The binder covers a long, mostly hydrophobic face of MobC, a plasmid mobilization relaxosome protein from Bacteroidota. Target helices supply a strip of leucine, isoleucine and phenylalanine side chains, with basic residues along one edge and a turn with exposed backbone at one end. The 77-residue minibinder lays its second helix along this strip, while its third strand and a nearby loop meet the basic edge. Every structure and every effect on binding described here comes from computation, not measurement.

Target sequence: MARPKKDIESLKAIRVNVRMTVNEYLIVSGNAATLGMGIPDYVRKKITSRPLPRTKITPENRQLFVELSRIGNNINQLTRNSHLRMHAPKSLFYQLGKLRKVIHELKSEIKKR

Starting binder sequence: SAAEYARDFEELGGRVRARFSNGAYEVRLELDEDGDIDIEEIPKKKSLSESEQEAMYRTLAKVLKLVVDFLKRIAAQ

In silico complex, binder last:
């Protein structure tokens, strides 16, 4: 079988060693298997196609995460109503107002880095 | 039954866009890095039935939950 010539940029010439927990490995191997991919190919695709984290978790970001979870729960409770159209526009827009505040605070927290 | 949704979701310079549409309505979301959320519910007919209005507001709730989930990922980074 003939091997095609490749650009140096397309060669897999660099090795990086990464240790994983058992749980991390099970997640990665399971996801790769679901897609019919080998683990190295899956990892390369995920890390080259997703943004990397840019900030460390701070106490302020943890508080925002909790508030976001609360907003999500409030929205879930609203959708349990059988007549969402009658009660929900004001309540959903109230949750939207809370989200706008969280976005503003997140933007501020990211800039403080 | 299952609504026909076309969903586009992308992150572009800190901007998130999503669109959910079917034959009766469309719900659009844009979230930008300046902190503005733009959500539009767009009827595609002169008037929607009660069940179609209900579905539109349930789609809006799903869109808001997508914003929540996106922001939780950012806050956890």

Each step makes one or more substitutions in the working design, the best binder so far, and is judged against it. Substitutions always refer to the binder.

## Step 1: R58M

With R58M, the design is expected to be a much weaker binder. Binder R58, on the second helix, hydrogen bonds to the backbone of target T79 and N81 and rests against L84. The variant has no reliable placement on the target. Methionine is long and flexible but cannot donate those hydrogen bonds, which probably anchor this end of the helix. R58 stays.

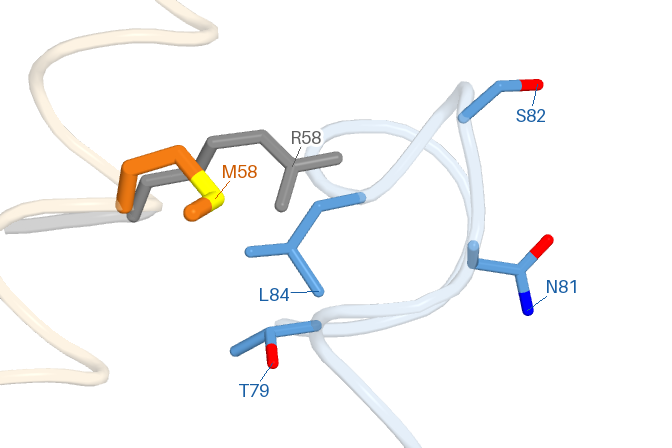
R58M overlaid on the earlier pose, with the old side chain gray, the new one orange, and target T79, N81, S82 and L84 blue. Throughout, dashed lines are the polar contacts of just the one model drawn; the text counts only contacts that most of the models share.

## Step 2: K65L

K65L is expected to make a stronger binder. The lysine, midway along the second helix, lies against target I75 and hydrogen bonds to N76. Leucine gives up that bond and packs against target G72, I75 and N76. Glycine leaves a hollow in a helix surface, and a nonpolar side chain plausibly covers it without the cost of partly burying a charge. This variant becomes the working design.

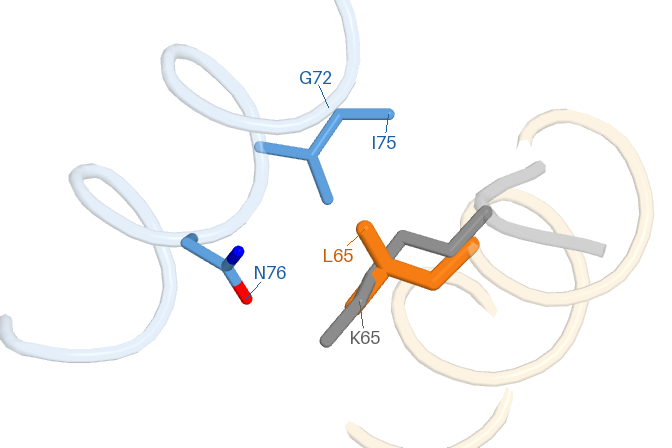
K65L beside target G72, I75 and N76.

## Step 3: A6E+L60W+K72R

A much weaker binder is expected from A6E+L60W+K72R. Before, binder L60 touches target L92, and binder K72 lies across target F65, L68 and S69, hydrogen bonding to the serine. Afterwards the binder shifts, neither new side chain keeps a steady contact, and binder V68 leaves target G72. Position 6, on the first helix, has no steady partner in either form. Tryptophan may be too bulky, but the effects cannot be separated, and all three substitutions are dropped.

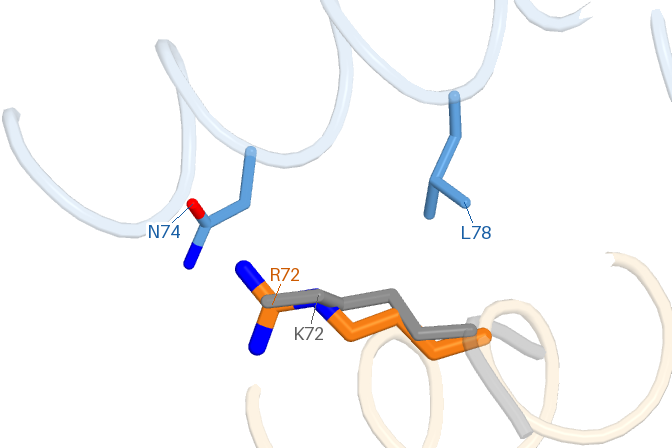
K72R near target N74 and L78, with the old binder overlaid on the new pose.

## Step 4: E10A

E10A is expected to leave binding essentially unchanged. Neither glutamate nor alanine at this first-helix position engages the target consistently, which fits a neutral result. The pose does move, and binder K72 loses its packing against target S69, without evident cost. The working design keeps E10.

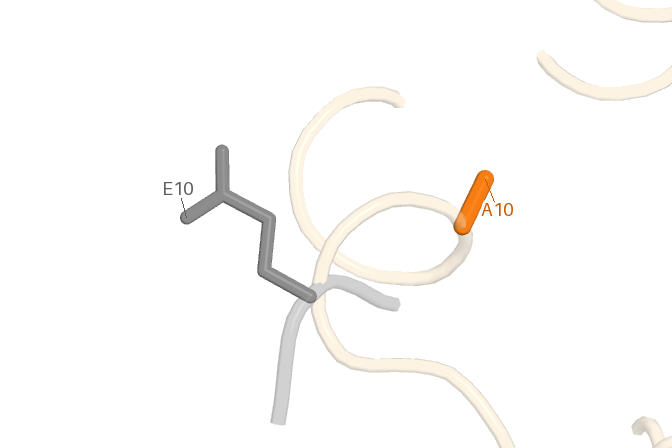
E10A with the old binder overlaid on the new pose and no target residue near enough to draw.

## Step 5: K72V+A75T

The K72V+A75T variant is expected to be a far weaker binder and is set aside. Both original residues touch target F65, and the lysine also reaches target L68 and S69. No dependable complex emerges for the variant. Valine cannot replace the hydrogen bond to S69, and both new residues branch at the beta carbon, which helices tend to disfavor. Either effect could contribute.

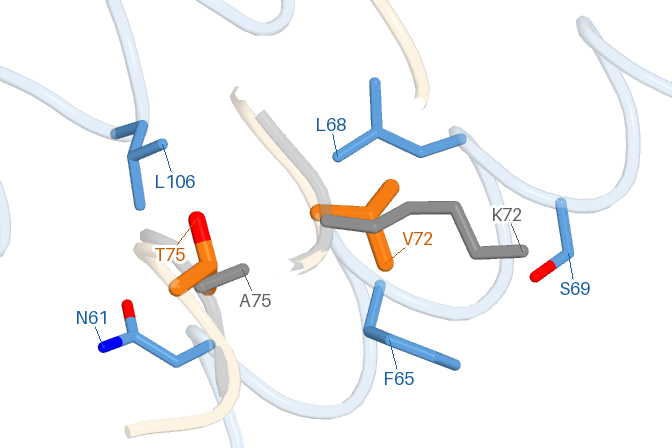
K72V+A75T on the earlier pose, with target N61, F65, L68, S69 and L106.

## Step 6: G35D+L64A+L71K

Together, G35D+L64A+L71K give what is expected to be a much weaker binder. In the working design, binder L64 meets target I75 and L92, binder L71 meets target L68 and I103, and binder G35 grazes target I103 and K107. The variant cannot be placed with confidence. Shrinking one leucine and charging the other probably undermines the hydrophobic center, though the aspartate may also crowd the edge. None is kept.

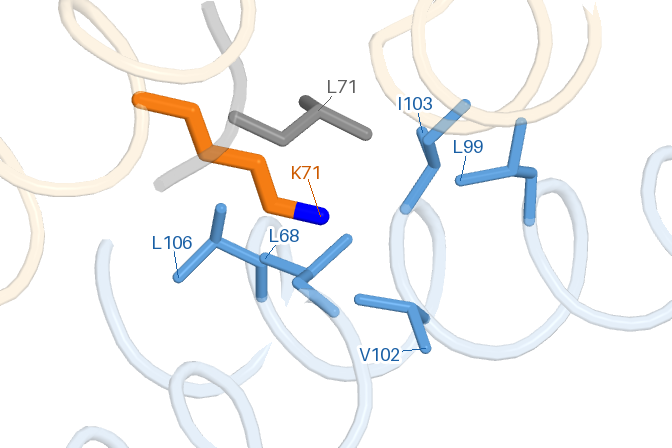
L71K on the earlier pose, among target L68, L99, V102, I103 and L106.

## Step 7: E54R+L71Q+R73Q

E54R+L71Q+R73Q is also expected to be a far weaker binder. Binder E54 sits against target H83 and L84 and hydrogen bonds to the backbone of L84 and R85. Arginine cannot accept such bonds and would bring positive charge near target R85. That is a plausible cause, but binder L71 also turns polar beside target L68 and I103, while binder R73 has no steady contact to lose. The variant lacks a credible pose and is discarded.

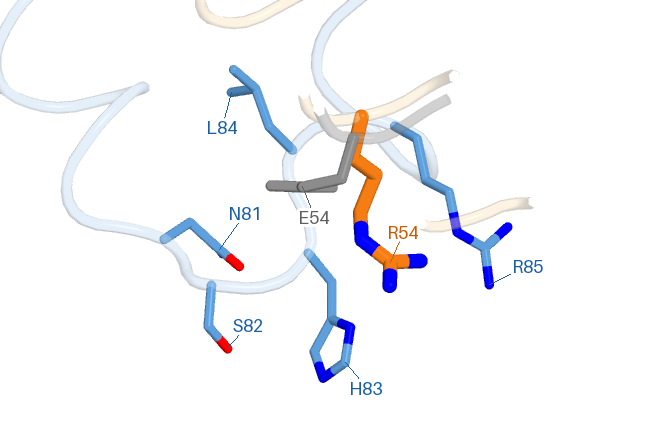
E54R on the earlier pose, beside target N81, S82, H83, L84 and R85.

## Step 8: E10L+I39R+R58H

For E10L+I39R+R58H, the expectation is a much weaker binder, so the working design stands. No convincing pose is found. Histidine is probably too short to reproduce the bonds from binder R58 to the backbone of target T79 and N81, consistent with step 1. However, I39R also puts a charge where isoleucine brushes target L96. Binder E10 has no regular partner on the target.

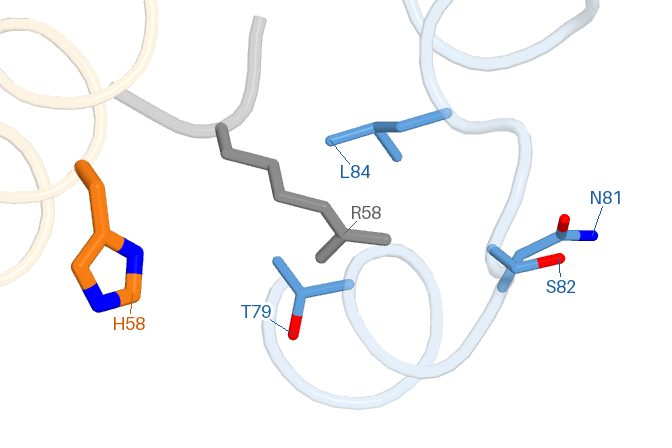
R58H on the earlier pose, with target T79, N81, S82 and L84.

## Step 9: L71E+A75D+A76K

L71E+A75D+A76K is expected to produce a far weaker binder. Binder L71 contacts target L68 and I103, and the two alanines sit close against target F65. All three become charged, and the variant has no trustworthy placement. Stripping water from charged groups to press them against this nonpolar patch is likely to be costly. The set is not carried forward.

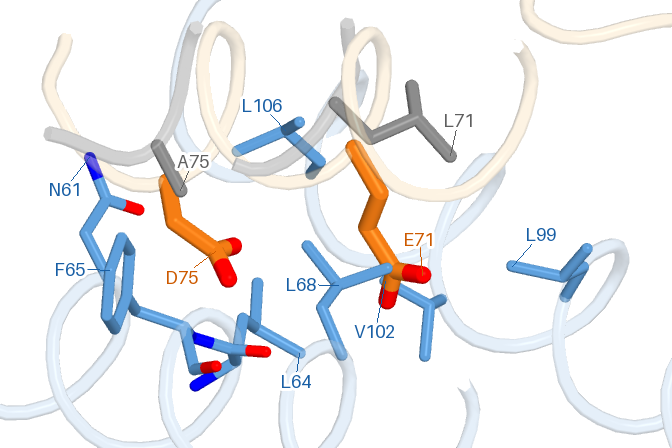
L71E and A75D on the earlier pose, with target N61, L64, F65, L68, L99, V102 and L106.

## Step 10: E33D+I37L+L71S

With E33D+I37L+L71S, the design is expected to be a stronger binder. On the third strand, binder L37 keeps the isoleucine's packing against target L96 and R100 and its backbone hydrogen bond to R100, while exchanging target I103 for L99. In the loop, binder D33 lightly touches target K107 and K111, where glutamate had no steady partner. Binder S71 retains target L68 but loses I103.

Elsewhere, the backbone of binder G14 gains a hydrogen bond to target K107, binder D34 gains a salt bridge to target K111, and binder A75 reaches target L106, although binder V68 loses target G72. A small, uncharged residue at 71 may let the surroundings settle differently, but no single substitution can take the credit. All three enter the working design.

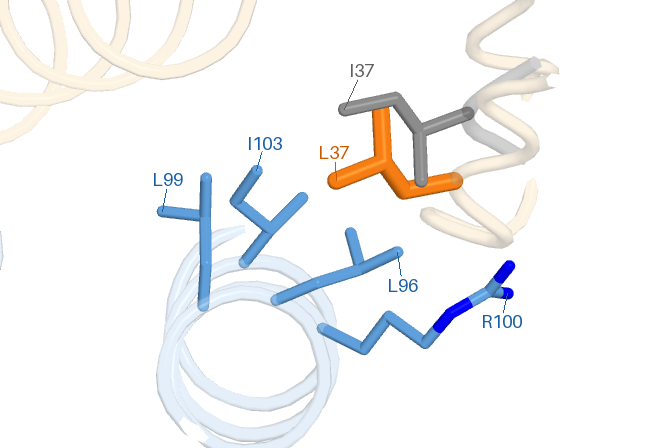
I37L with target L96, L99, R100 and I103.

## Step 11: L31E+E54Q+A61V

A far weaker binder is expected when L31E+E54Q+A61V is introduced. Binder L31 skims target I103, binder A61 touches target L92, and binder E54 bonds to the backbone of target L84 and R85. With no reliable pose for the variant, the cause is uncertain: glutamine may hold that backbone less well, valine may crowd the interface, or the new glutamate may sit poorly beside a nonpolar residue. None is retained.

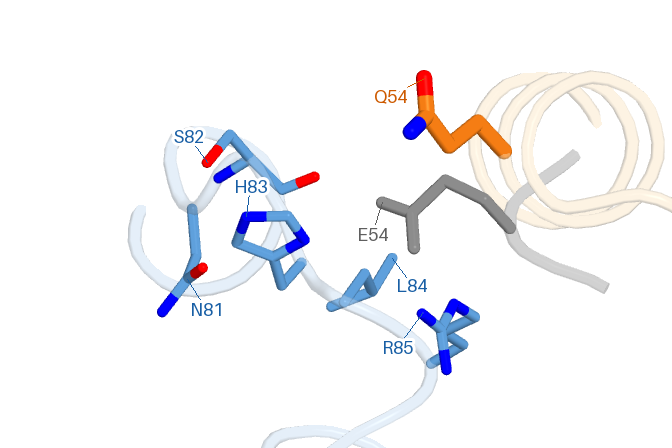
E54Q on the earlier pose, beside target N81, S82, H83, L84 and R85.

## Step 12: E41G+Q53S+V67L

E41G+Q53S+V67L is expected to be a much weaker binder and is dropped. Binder E41, Q53 and V67 rest against target F93, R85 and L99, respectively, and the variant yields no dependable complex. Glycine and serine would remove packing surface, and glycine could loosen the third strand. Leucine keeps position 67 hydrophobic but changes its shape, so it cannot be assumed harmless.

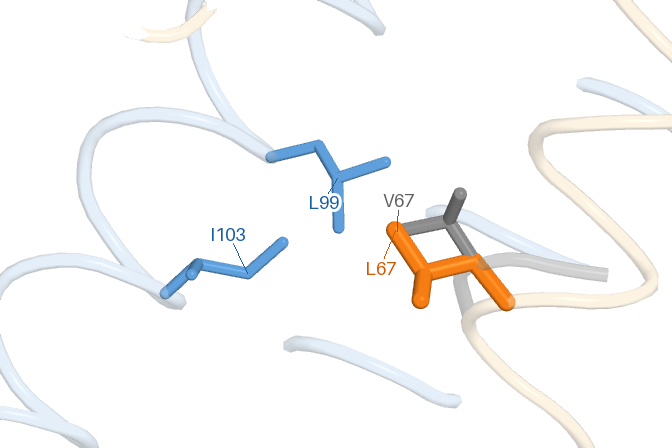
V67L on the earlier pose, with target L99 and I103.

## Step 13: E41D+A61L+I74W

The E41D+A61L+I74W variant is expected to be a far weaker binder. Locally, it gains contacts. Binder L61 reaches target I75, L78, T79 and L84 as well as the alanine's partner L92, and binder W74 adds target K107 to L106. But the pose shifts: binder position 41 loses target F93, and binder D34, L64 and V68 lose target K111, L96 and L68, respectively. The larger side chains may be levering the rest of the interface out of place. The working design is unchanged.

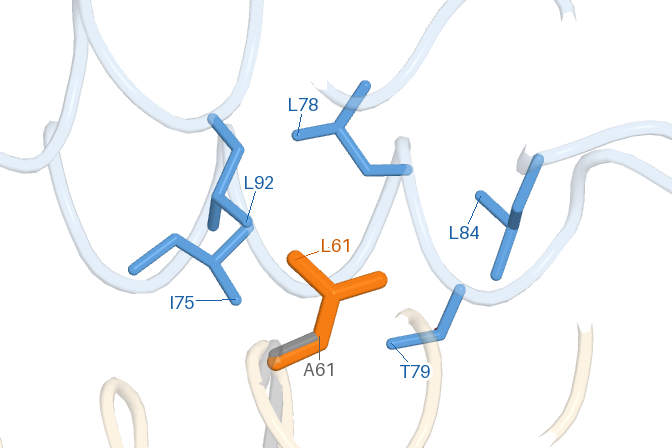
A61L among target I75, L78, T79, L84 and L92, with the old binder overlaid on the new pose.

## Step 14: D36S+E41R

D36S+E41R is expected to give a much weaker binder. On the third strand, binder D36 just reaches target H104, and binder E41 lies against target F93. These modest contacts do not readily explain why the variant cannot be placed reliably. Removing two negative charges and adding a positive one may suit the target's basic edge poorly. Both acidic residues stay.

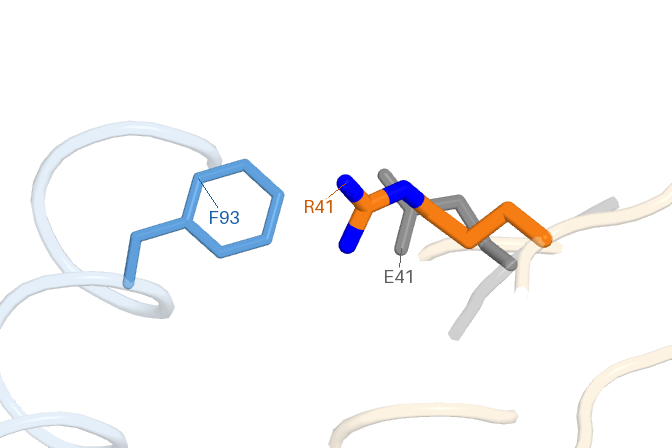
E41R on the earlier pose, beside target F93.

## Step 15: D32N+A76E+Q77N

With D32N+A76E+Q77N, a far weaker binder is again expected, and the set is discarded. Binder D32 and Q77 make only glancing contact with target K107 and K56, respectively, whereas binder A76 sits against target F65. The variant has no convincing pose. A charge beside that aromatic ring is one suspect, as in step 9, though neither step isolates it.

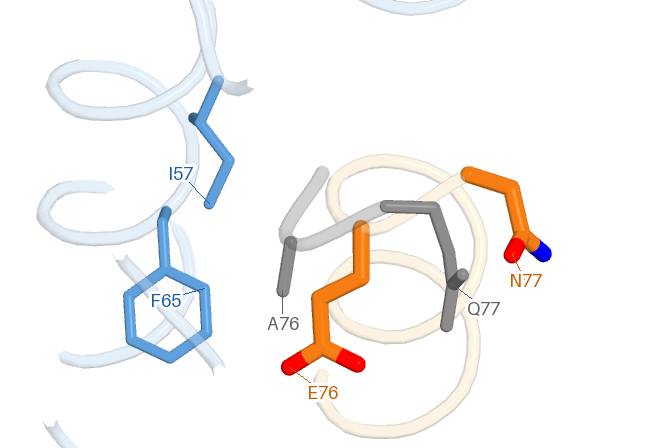
A76E and Q77N on the earlier pose, with target I57 and F65.

## Step 16: F9V+L60F

F9V+L60F is expected to be a stronger binder. In the working design, binder L60 now touches target F93. Phenylalanine spans both target L92 and F93, and binder L64 also picks up target L92. On the first helix, binder V9 gives up the light contact F9 made with target K107, and binder G14 loses its hydrogen bond to that lysine. Broader packing by the aromatic ring at 60 is an appealing explanation, but F9V may contribute too. Both are carried forward.

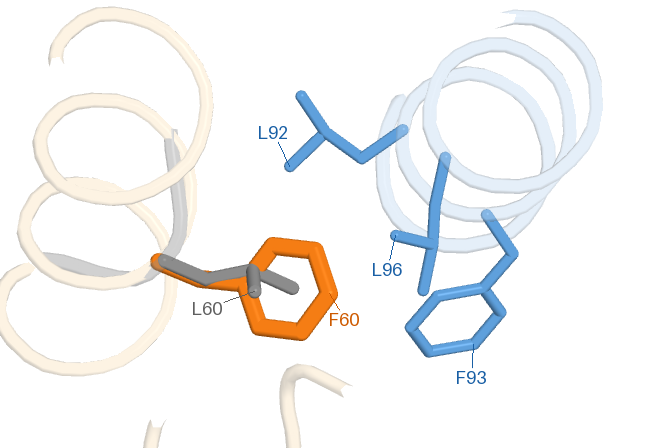
L60F with target L92, F93 and L96.

## Step 17: L65I+K72R

L65I+K72R is expected to make a much weaker binder, conservative as both substitutions look. Binder L65 covers target G72, I75 and N76, while binder K72 packs along target F65, L68 and S69 and bonds to the serine. No credible pose remains. Isoleucine branches closer to the backbone than leucine, and arginine has a broader tip than lysine, so shape may matter at either site. Neither is kept.

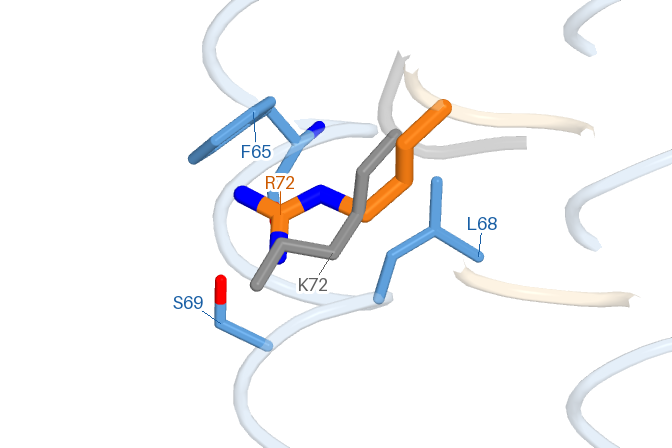
K72R on the earlier pose, with target F65, L68 and S69.

## Step 18: G35D+F60L+I74F

From G35D+F60L+I74F, a far weaker binder is expected. Binder G35 lies just within reach of target R100, I103, H104 and K107, where there may be little room for a side chain, even one of complementary charge. Binder I74 fits against target L106 and I110, and a ring could crowd them. F60L removes the ring spanning target L92 and F93, but earlier designs dock with leucine there, so that alone seems unlikely to explain why this variant has no reliable pose. The working design stands.

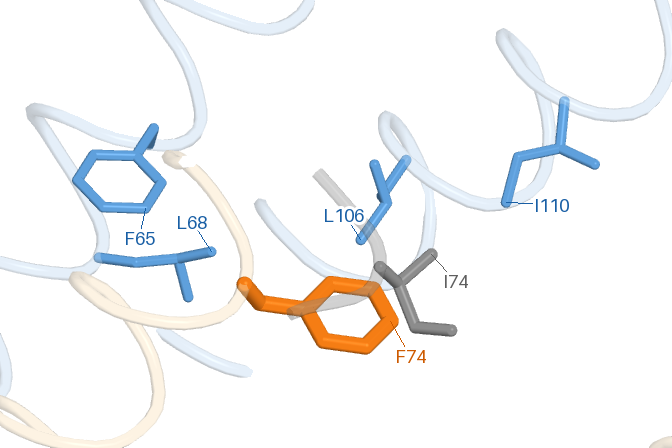
I74F on the earlier pose, with target F65, L68, L106 and I110.

## Step 19: L31F+K72R+A76V

L31F+K72R+A76V is expected to be a weaker binder. Binder F31 packs against target I103, which leucine only grazed, and binder V76 keeps target F65. Binder R72 retains target F65, L68 and the hydrogen bond to S69, but not the packing against that serine. Binder V68 gains target G72, and the backbone of binder A75 bonds to target N61. Against this, binder D34 and D36 lose their hydrogen bonds to target H104, and binder D38 loses its salt bridge to target R100. These polar losses may outweigh the gains, and the variant is not adopted.

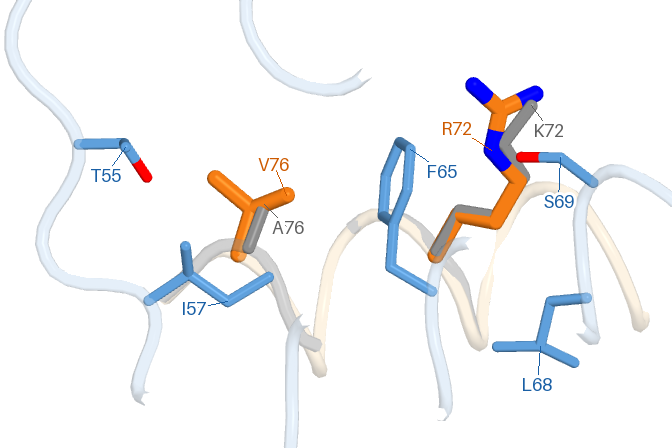
K72R and A76V with target T55, I57, F65, L68 and S69.

## The final design

The best design is the one from step 16. It carries F9V+E33D+I37L+L60F+K65L+L71S and is expected to be a much stronger binder than the starting design, with a confidently predicted interface.

Final binder sequence: SAAEYARDVEELGGRVRARFSNGAYEVRLELDDDGDLDIEEIPKKKSLSESEQEAMYRTFAKVLLLVVDFSKRIAAQ

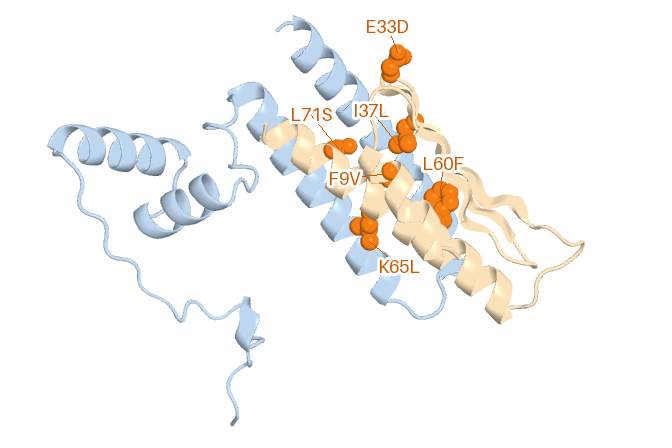
The whole final complex, with the target pale blue, the binder pale orange, and side chains that differ from the start as orange spheres.

## What this target wants

The predictions favor a helix with a closely fitted hydrophobic face. Binder Y57, F60, L64, V67 and V68 cover the strip that includes target P89, L92, F93, L96 and L99. Leucine suits binder position 65, over target G72 and I75, and is the only improvement traced to a single substitution. Further along, binder K72, I74, A75 and A76 cover target F65, L68, L106 and I110, with the lysine bonding to target S69. A small serine is accommodated at binder position 71.

Around that core, the predictions favor specific polar partners. Binder R58 and E54 hydrogen bond to the backbone of the target's turn, with the clearest evidence for the arginine, and binder E50 pairs with target R85. Along the basic edge, binder D34, D36 and D38 engage target K111, H104 and R100, while binder L37 reaches into the hydrophobic strip.

The predictions disfavor replacing binder R58, E54 or K72, putting charges at binder positions 71, 75 or 76, removing acidic residues from the third strand, and adding bulk at binder positions 35, 61 or 74. Apart from R58, these cautions rest on combined substitutions and remain inferences. Extra local contacts appear to help only when the rest of the interface stays seated.